Client: How does a nanobody grip a site that pairs a partly charged helix with loops offering backbone groups and small nonpolar side chains? The target is an acetyltransferase from an unclassified Mesorhizobium.

Target sequence: MFSTIEYTDSHFDGVDTLWRDAFPDDSPWNAAHISIPEKLRYQPNLFLVVLESGRVVGSIMAGYDGHRGWISRIAVLQSHRHKGIGEALIQEAEKRLAALGCVKINLQVVASNSAVLGFYRKCGYEVEQRVSMSKLLSKA

Starting nanobody: QLQLVESGGGLVQAGGSLRLSCTASGSSLAMGWFRQGPGKEREFVAVIFPGNGRKYYVDSVKGRFTISRDNAKNTLYLQMNSLKSEDTAVYYCAANQFGRTGYGYWGKGTRVTVSS

Computed backbone of the complex, before any changes:
Amino acid sequence: MFSTIEYTDSHFDGVDTLWRDAFPDDSPWNAAHISIPEKLRYQPNLFLVVLESGRVVGSIMAGYDGHRGWISRIAVLQSHRHKGIGEALIQEAEKRLAALGCVKINLQVVASNSAVLGFYRKCGYEVEQRVSMSKLLSKA
Amino acid sequence: QLQLVESGGGLVQAGGSLRLSCTASGSSLAMGWFRQGPGKEREFVAVIFPGNGRKYYVDSVKGRFTISRDNAKNTLYLQMNSLKSEDTAVYYCAANQFGRTGYGYWGKGTRVTVSS
Repeated sequence: MFSTIEYTDSHFDGVDTLWRDAFPDDSPWNAAHISIPEKLRYQPNLFLVVLESGRVVGSIMAGYDGHRGWISRIAVLQSHRHKGIGEALIQEAEKRLAALGCVKINLQVVASNSAVLGFYRKCGYEVEQRVSMSKLLSKA
Repeated sequence: QLQLVESGGGLVQAGGSLRLSCTASGSSLAMGWFRQGPGKEREFVAVIFPGNGRKYYVDSVKGRFTISRDNAKNTLYLQMNSLKSEDTAVYYCAANQFGRTGYGYWGKGTRVTVSS
């Protein structure tokens, strides 16, 4: 019933709706109309969606910098949670990263979203003792 | 330098089975199989991570091919069952090793031909 496939622009409205629901505190730079065109220029086959009857019910973005894999933008519609969709997205992303030679995958969890840590641990991820730091190279 | 030597390729009838081997001169972080069919780009087939035994397969071979490894012999295997004509390709063993990006070590390949 569910299919995990590569994003195409026919999925844009579905992903936009999904992300508005999943990421209500998103910064403007993460909005679908900005970040999707950027992703499509870099490893677009690592941007995946899950469809049910043509409807977007889940998403994931992944990237490989030649050394580490990265996962972001994992979202599943609230009505479709606990059906294994998040796990399927992660497994497909891991497979595609492993095919590129990736041996370690990183992700970040928003500090206020501690409830999701159980999900990632179930998928084999562990919390590392690191501080997240950032620098804007351009004016926002 | 890690060296990889494939063996076990050959001619087999559709529906048949074949087992490929790849002997490595040392240990690695991941070992896998890739293949290149006539006129096609090289594609991923399967990978195994020796440390935890985790395996990944391209969808077209899942359920038909089994990757495995004998850690004591540094030997990678690919058991190929229910072979189809589209499985015809040169199969390459590849490895990732600490200090190299991606699959930095490749064998010369072994040819598999599936006849109808």

Consultant: It has to match shape while giving buried polar groups new partners in place of water. Every structure and binding outcome here is predicted, not measured. Numbering is sequential along each chain, with no antibody scheme.

On the target's helix, binder Phe44 rests against Ala99, Tyr56 lies across Glu94, Lys95 and Ala98, and Asp59 forms a salt bridge with Lys95 near the like-charged Glu92. Binder Phe49 and Tyr103 straddle the helix end and the following loop, which Leu29 and Asn96 also touch. Binder Thr101 and Gly102 reach target Gly66 and Tyr64.

Client: Would the A30I mutant be preferred over the starting design?

Consultant: No, the start is predicted to bind far better. Binder Ala30 only grazes target Val103, and with isoleucine no reliable binding arrangement emerges. There may be too little room for a branched side chain.

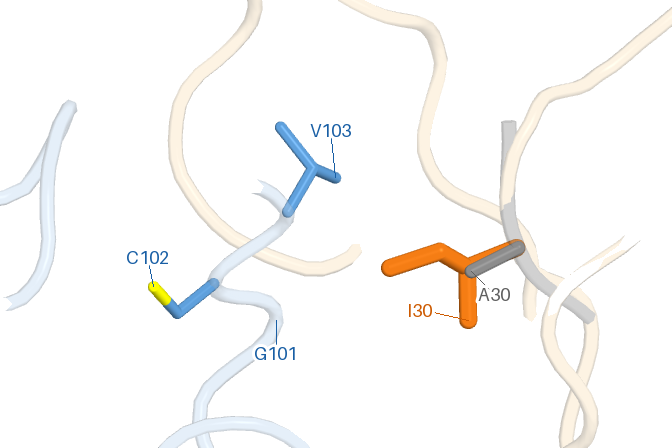
A30I beside target Gly101, Cys102 and Val103, with the old side chain gray, the new one orange and target residues blue. Dashes in these pictures mark polar contacts in a single prediction; the description keeps to bonds found in a majority of the models.

Client: What's the likely effect of A30G?

Consultant: Likely a loss in binding, though less severe. The light touch on target Val103 gives way to an uncertain placement. Glycine removes a methyl group and loosens the backbone, so alanine may supply support without bulk. The start remains the working design.

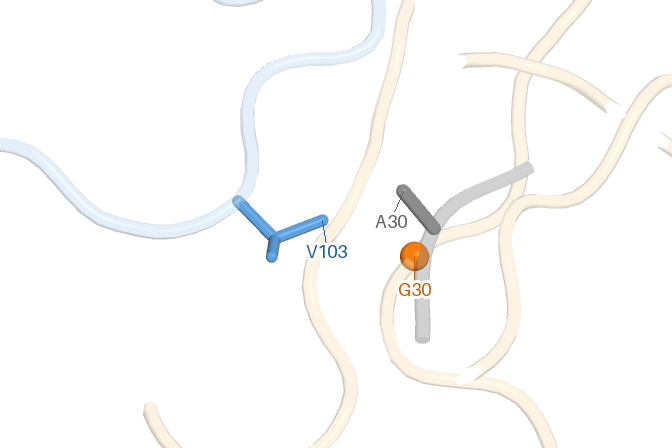
A30G beside target Val103.

Client: Is V47L/Y103T a weaker or stronger partner?

Consultant: Much weaker, the prediction suggests, with no settled complex. Binder Val47 merely brushes target Ala98, whereas Tyr103 hydrogen-bonds to that residue's backbone and covers Ala99, Leu100 and Gly101. Threonine probably cannot span that patch, although either substitution could contribute.

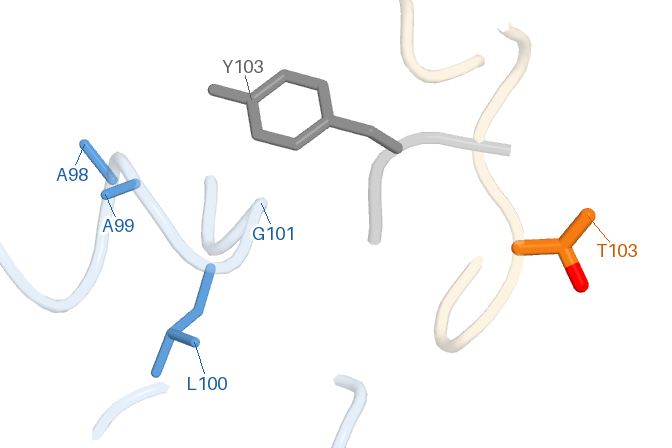
Y103T laid onto the earlier design's pose, with target Ala98 through Gly101.

Client: Can G51A/T101N out-bind the working design?

Consultant: Yes, it is predicted to. Binder Thr101 touches target Gly66 and hydrogen-bonds to its backbone; Asn101 makes a backbone-to-backbone bond there instead. Neighboring binder Arg100 gains packing and a hydrogen bond with target His67, suggesting a better-seated loop. Position 51 has no consistent target contact either way, but alanine could stiffen the binder, so neither substitution gets sole credit. Both enter the working design.

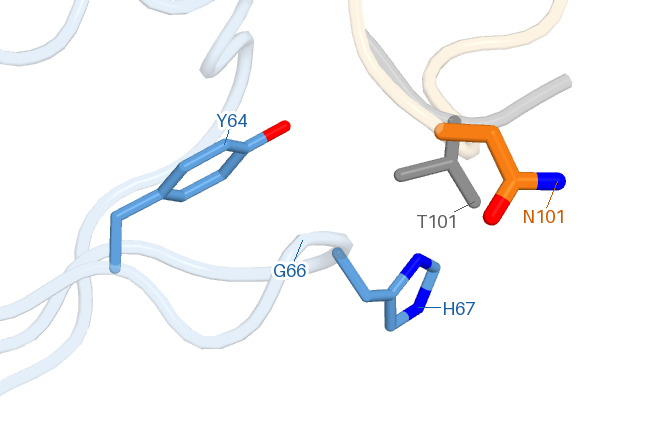
T101N with target Tyr64, Gly66 and His67.

Client: Does F49Y reduce the binder's affinity?

Consultant: No, it greatly raises the predicted affinity. The ring still sits against target Ala98 and Val103, and tyrosine adds a hydrogen bond to the Cys102 backbone. Its hydroxyl seems to satisfy a polar group at the edge of a nonpolar patch. The backbone bond from binder Gly102 to target Tyr64, seen at the start, also returns. The working design becomes F49Y/G51A/T101N.

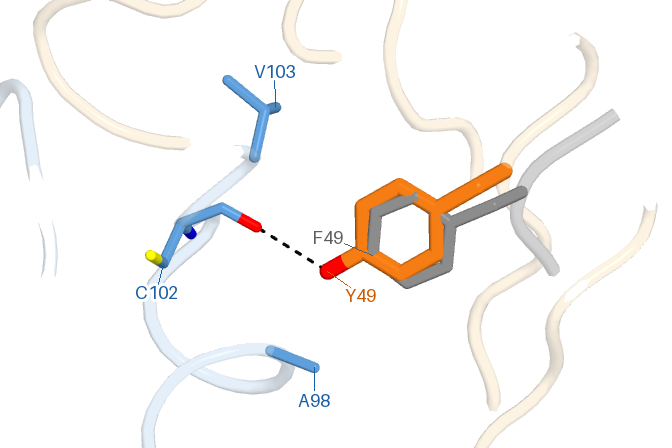
F49Y with target Ala98, Cys102 and Val103.

Client: What's the binding verdict on L29H/Y56R?

Consultant: Unfavorable: much weaker predicted binding, without a dependable placement. Binder Leu29 makes nonpolar contact with target Val103, while Tyr56 lies along the helix and hydrogen-bonds to Glu94. Arginine could in principle pair with that glutamate, but target Lys95 may repel it, and histidine is a more polar neighbor for valine.

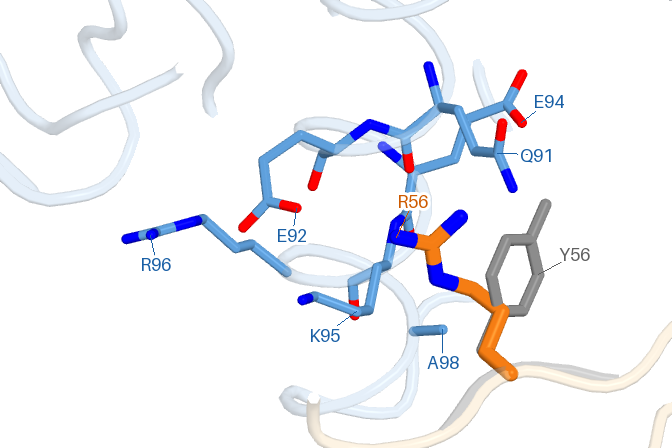
Y56R superimposed on the earlier design's pose, near target Glu94, Lys95 and Ala98.

Client: Would L29N/Y56K be preferred over the working design?

Consultant: No, the working design is expected to bind far better. The same contacts are at stake, and again no convincing complex forms. Asparagine offers target Val103 little nonpolar surface, and lysine lacks a flat face for the helix. Which matters more is unresolved.

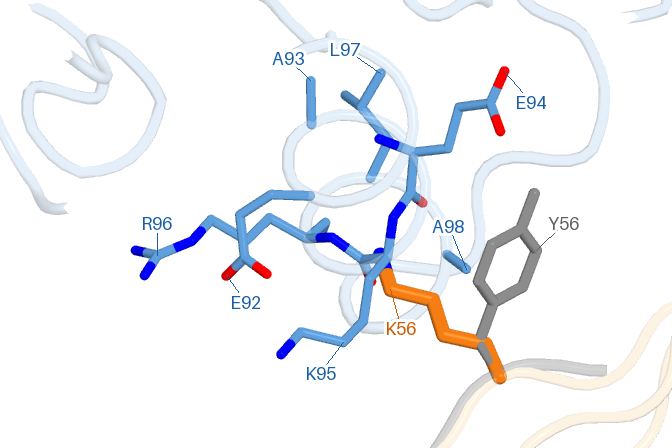
Y56K laid onto the earlier design's pose, near target Glu94, Lys95 and Ala98.

Client: What's the likely effect of Y49I/R100Y?

Consultant: Likely a large loss. Binder Ile49 only skims target Cys102, giving up tyrosine's hydrogen bond and its packing against Ala98 and Val103. Binder Val47 now meets Ala98, apparently without compensating. Tyr100 rests on target His67 as arginine does, so the contacts point toward position 49.

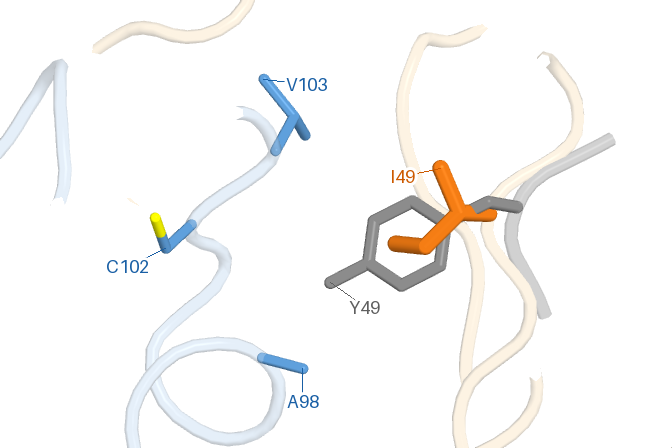
Y49I with target Ala98, Cys102 and Val103.

Client: Is G99M/R100Y a weaker or stronger partner?

Consultant: Far weaker, as modelled. Binder Gly99 hydrogen-bonds through its backbone to target His67; methionine trades that bond for packing against His67 and Val103. Tyr100 again keeps contact with His67. The new packing may not repay the lost bond and glycine's flexibility, though R100Y could share the blame.

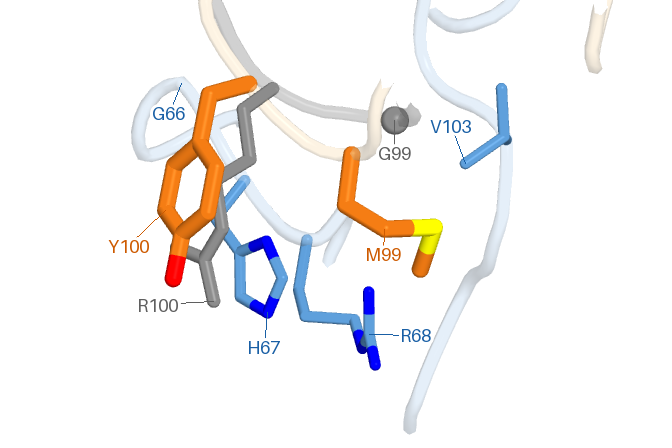
G99M/R100Y with target Gly66, His67, Arg68 and Val103.

Client: Can Y56R/Y103S out-bind the working design?

Consultant: No, it is predicted to fall far short, and its position on the target is uncertain. The mutant removes the tyrosine bonded to target Glu94 and the one bonded to the Ala98 backbone. Neither flexible arginine nor short serine is likely to reproduce a ring's combination of packing and reach.

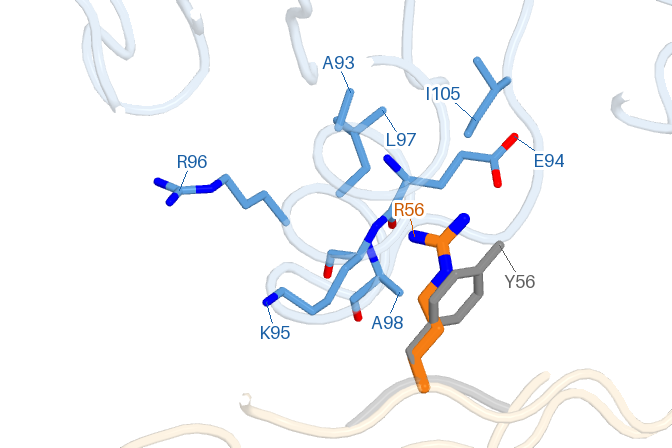
Y56R overlaid on the earlier design's pose, with target Glu94, Lys95, Ala98 and Ile105.

Client: Does Y103W reduce affinity?

Consultant: Yes, it lowers the computed affinity. Tryptophan keeps the packing against target Leu100 and Gly101, but the hydrogen bond moves from the backbone of Ala98 to that of Ala99. Aromatic character alone seems insufficient: tyrosine probably places its donor better at this helix end.

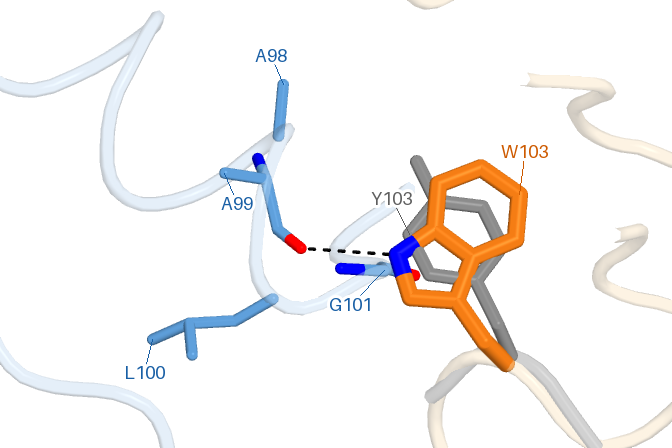
Y103W with target Ala98, Ala99, Leu100 and Gly101.

Client: What's the verdict on G99L/G102L?

Consultant: Unfavorable: far weaker expected binding, with no trustworthy arrangement. Binder Gly99 and Gly102 use their backbones to bond to target His67 and Tyr64, respectively. Leucines may crowd that close approach or disfavor the loop shape it requires.

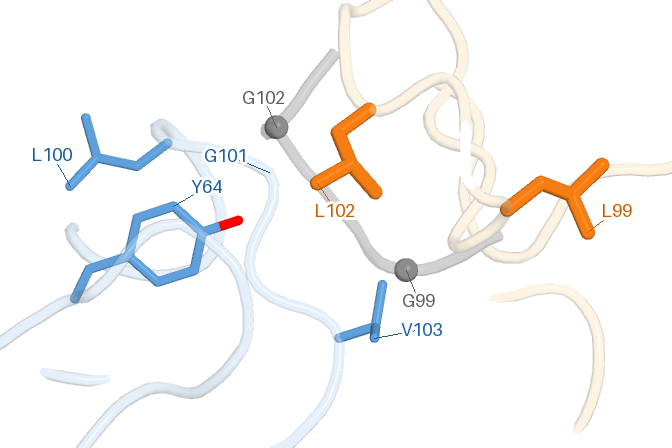
G99L/G102L laid onto the earlier design's pose, with target Tyr64, Leu100, Gly101 and Val103.

Client: Would L29P/G99E be preferred?

Consultant: No, the working design is predicted to bind better. Yet Pro29 keeps leucine's contact with target Val103, and Glu99 retains the backbone bond to His67 while adding a salt bridge to Arg68 and packing against Val103. The contacts do not explain the loss. Backbone strain or the cost of stripping water from glutamate might.

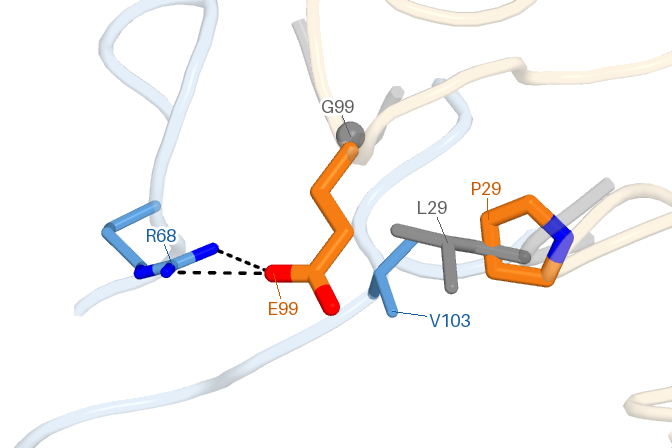
L29P/G99E with target Arg68 and Val103.

Client: What's the likely effect of Y56H/N101S?

Consultant: Likely a large drop in binding. His56 still lies against target Glu94, Lys95 and Ala98 but lacks the hydrogen bond to Glu94, perhaps because it is shorter. Ser101 touches target Gly66 and bonds to its backbone, much like the original threonine, replacing the backbone-to-backbone link. Binder Arg100 also loses its packing against target His67, so both regions may contribute.

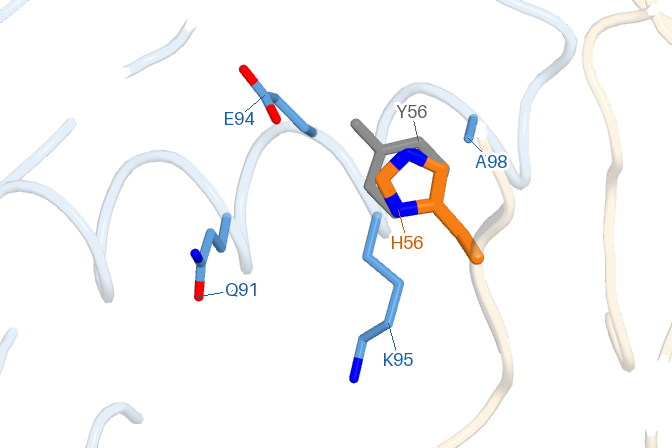
Y56H with target Gln91, Glu94, Lys95 and Ala98.

Client: Is Y49N/R100S a weaker or stronger partner?

Consultant: Much weaker, by prediction. Asn49 hardly reaches target Val103 and lacks the Cys102 bond, while Ser100 gives up His67 for a glancing contact with Gly66. Binder Val47 gains packing against target Ala98, but Asn101 and Gly102 lose their backbone bonds to Gly66 and Tyr64. Shortening these side chains appears to unseat neighboring residues too.

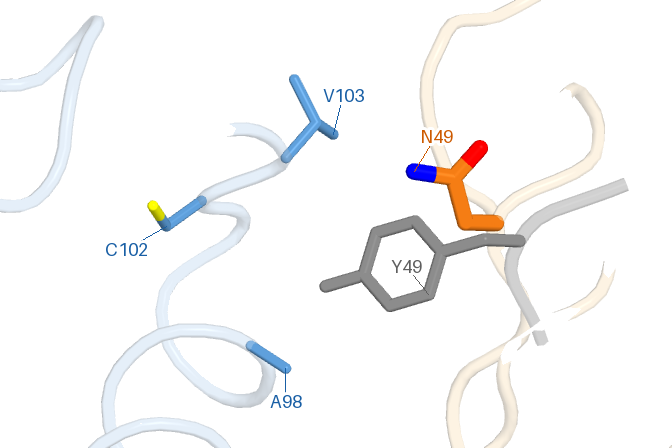
Y49N with target Ala98, Cys102 and Val103.

Client: Can Y49I alone out-bind the working design?

Consultant: No, its predicted binding falls far short. Without the ring against target Ala98 and Val103 or the bond to Cys102, no clear placement emerges. This substitution therefore suffices for a large loss without R100Y, suggesting that nonpolar bulk cannot replace the ring's shape.

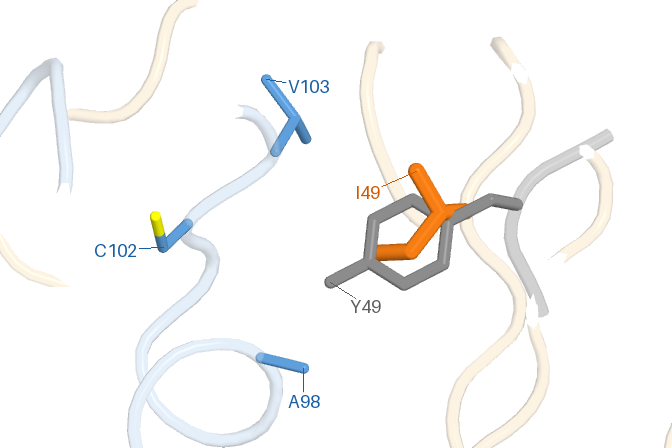
Y49I alone, beside target Ala98, Cys102 and Val103.

Client: Which design comes out best overall?

Consultant: F49Y/G51A/T101N, which has a confidently modelled interface and is predicted to bind far better than the start.

Its sequence: QLQLVESGGGLVQAGGSLRLSCTASGSSLAMGWFRQGPGKEREFVAVIYPANGRKYYVDSVKGRFTISRDNAKNTLYLQMNSLKSEDTAVYYCAANQFGRNGYGYWGKGTRVTVSS

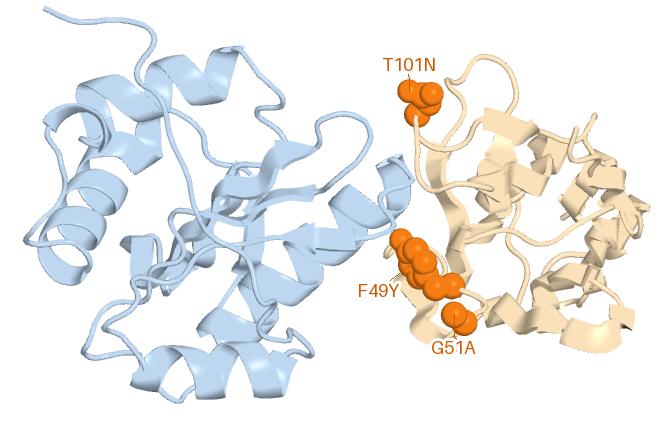
The whole final complex, with the target pale blue, the binder pale orange and the side chains of F49Y/G51A/T101N as orange spheres.

Client: What does this target want from a binder?

Consultant: The predictions favor tyrosines at binder positions 49, 56 and 103, each combining ring packing with a hydrogen bond, respectively to the target's Cys102 backbone, Glu94 and the Ala98 backbone. Single substitutions support this at 49 and 103; the evidence at 56 comes only from pairs.

They also favor a binder loop of Gly99, Arg100, Asn101 and Gly102 that brings its backbone to target Tyr64, Gly66 and His67, with arginine resting on the histidine. Asn101's benefit cannot be separated from Ala51's. Small Ala30 and, less certainly, nonpolar Leu29 suit the area by target Val103. Binder Phe44, Asp59 and Asn96 also make contacts, but alternatives there are untested.

The predictions argue against replacing those tyrosines, resizing Ala30 or, on paired evidence, enlarging the loop glycines or putting positive charge at 56. Even an extra salt bridge or added packing does not guarantee stronger predicted binding at this site.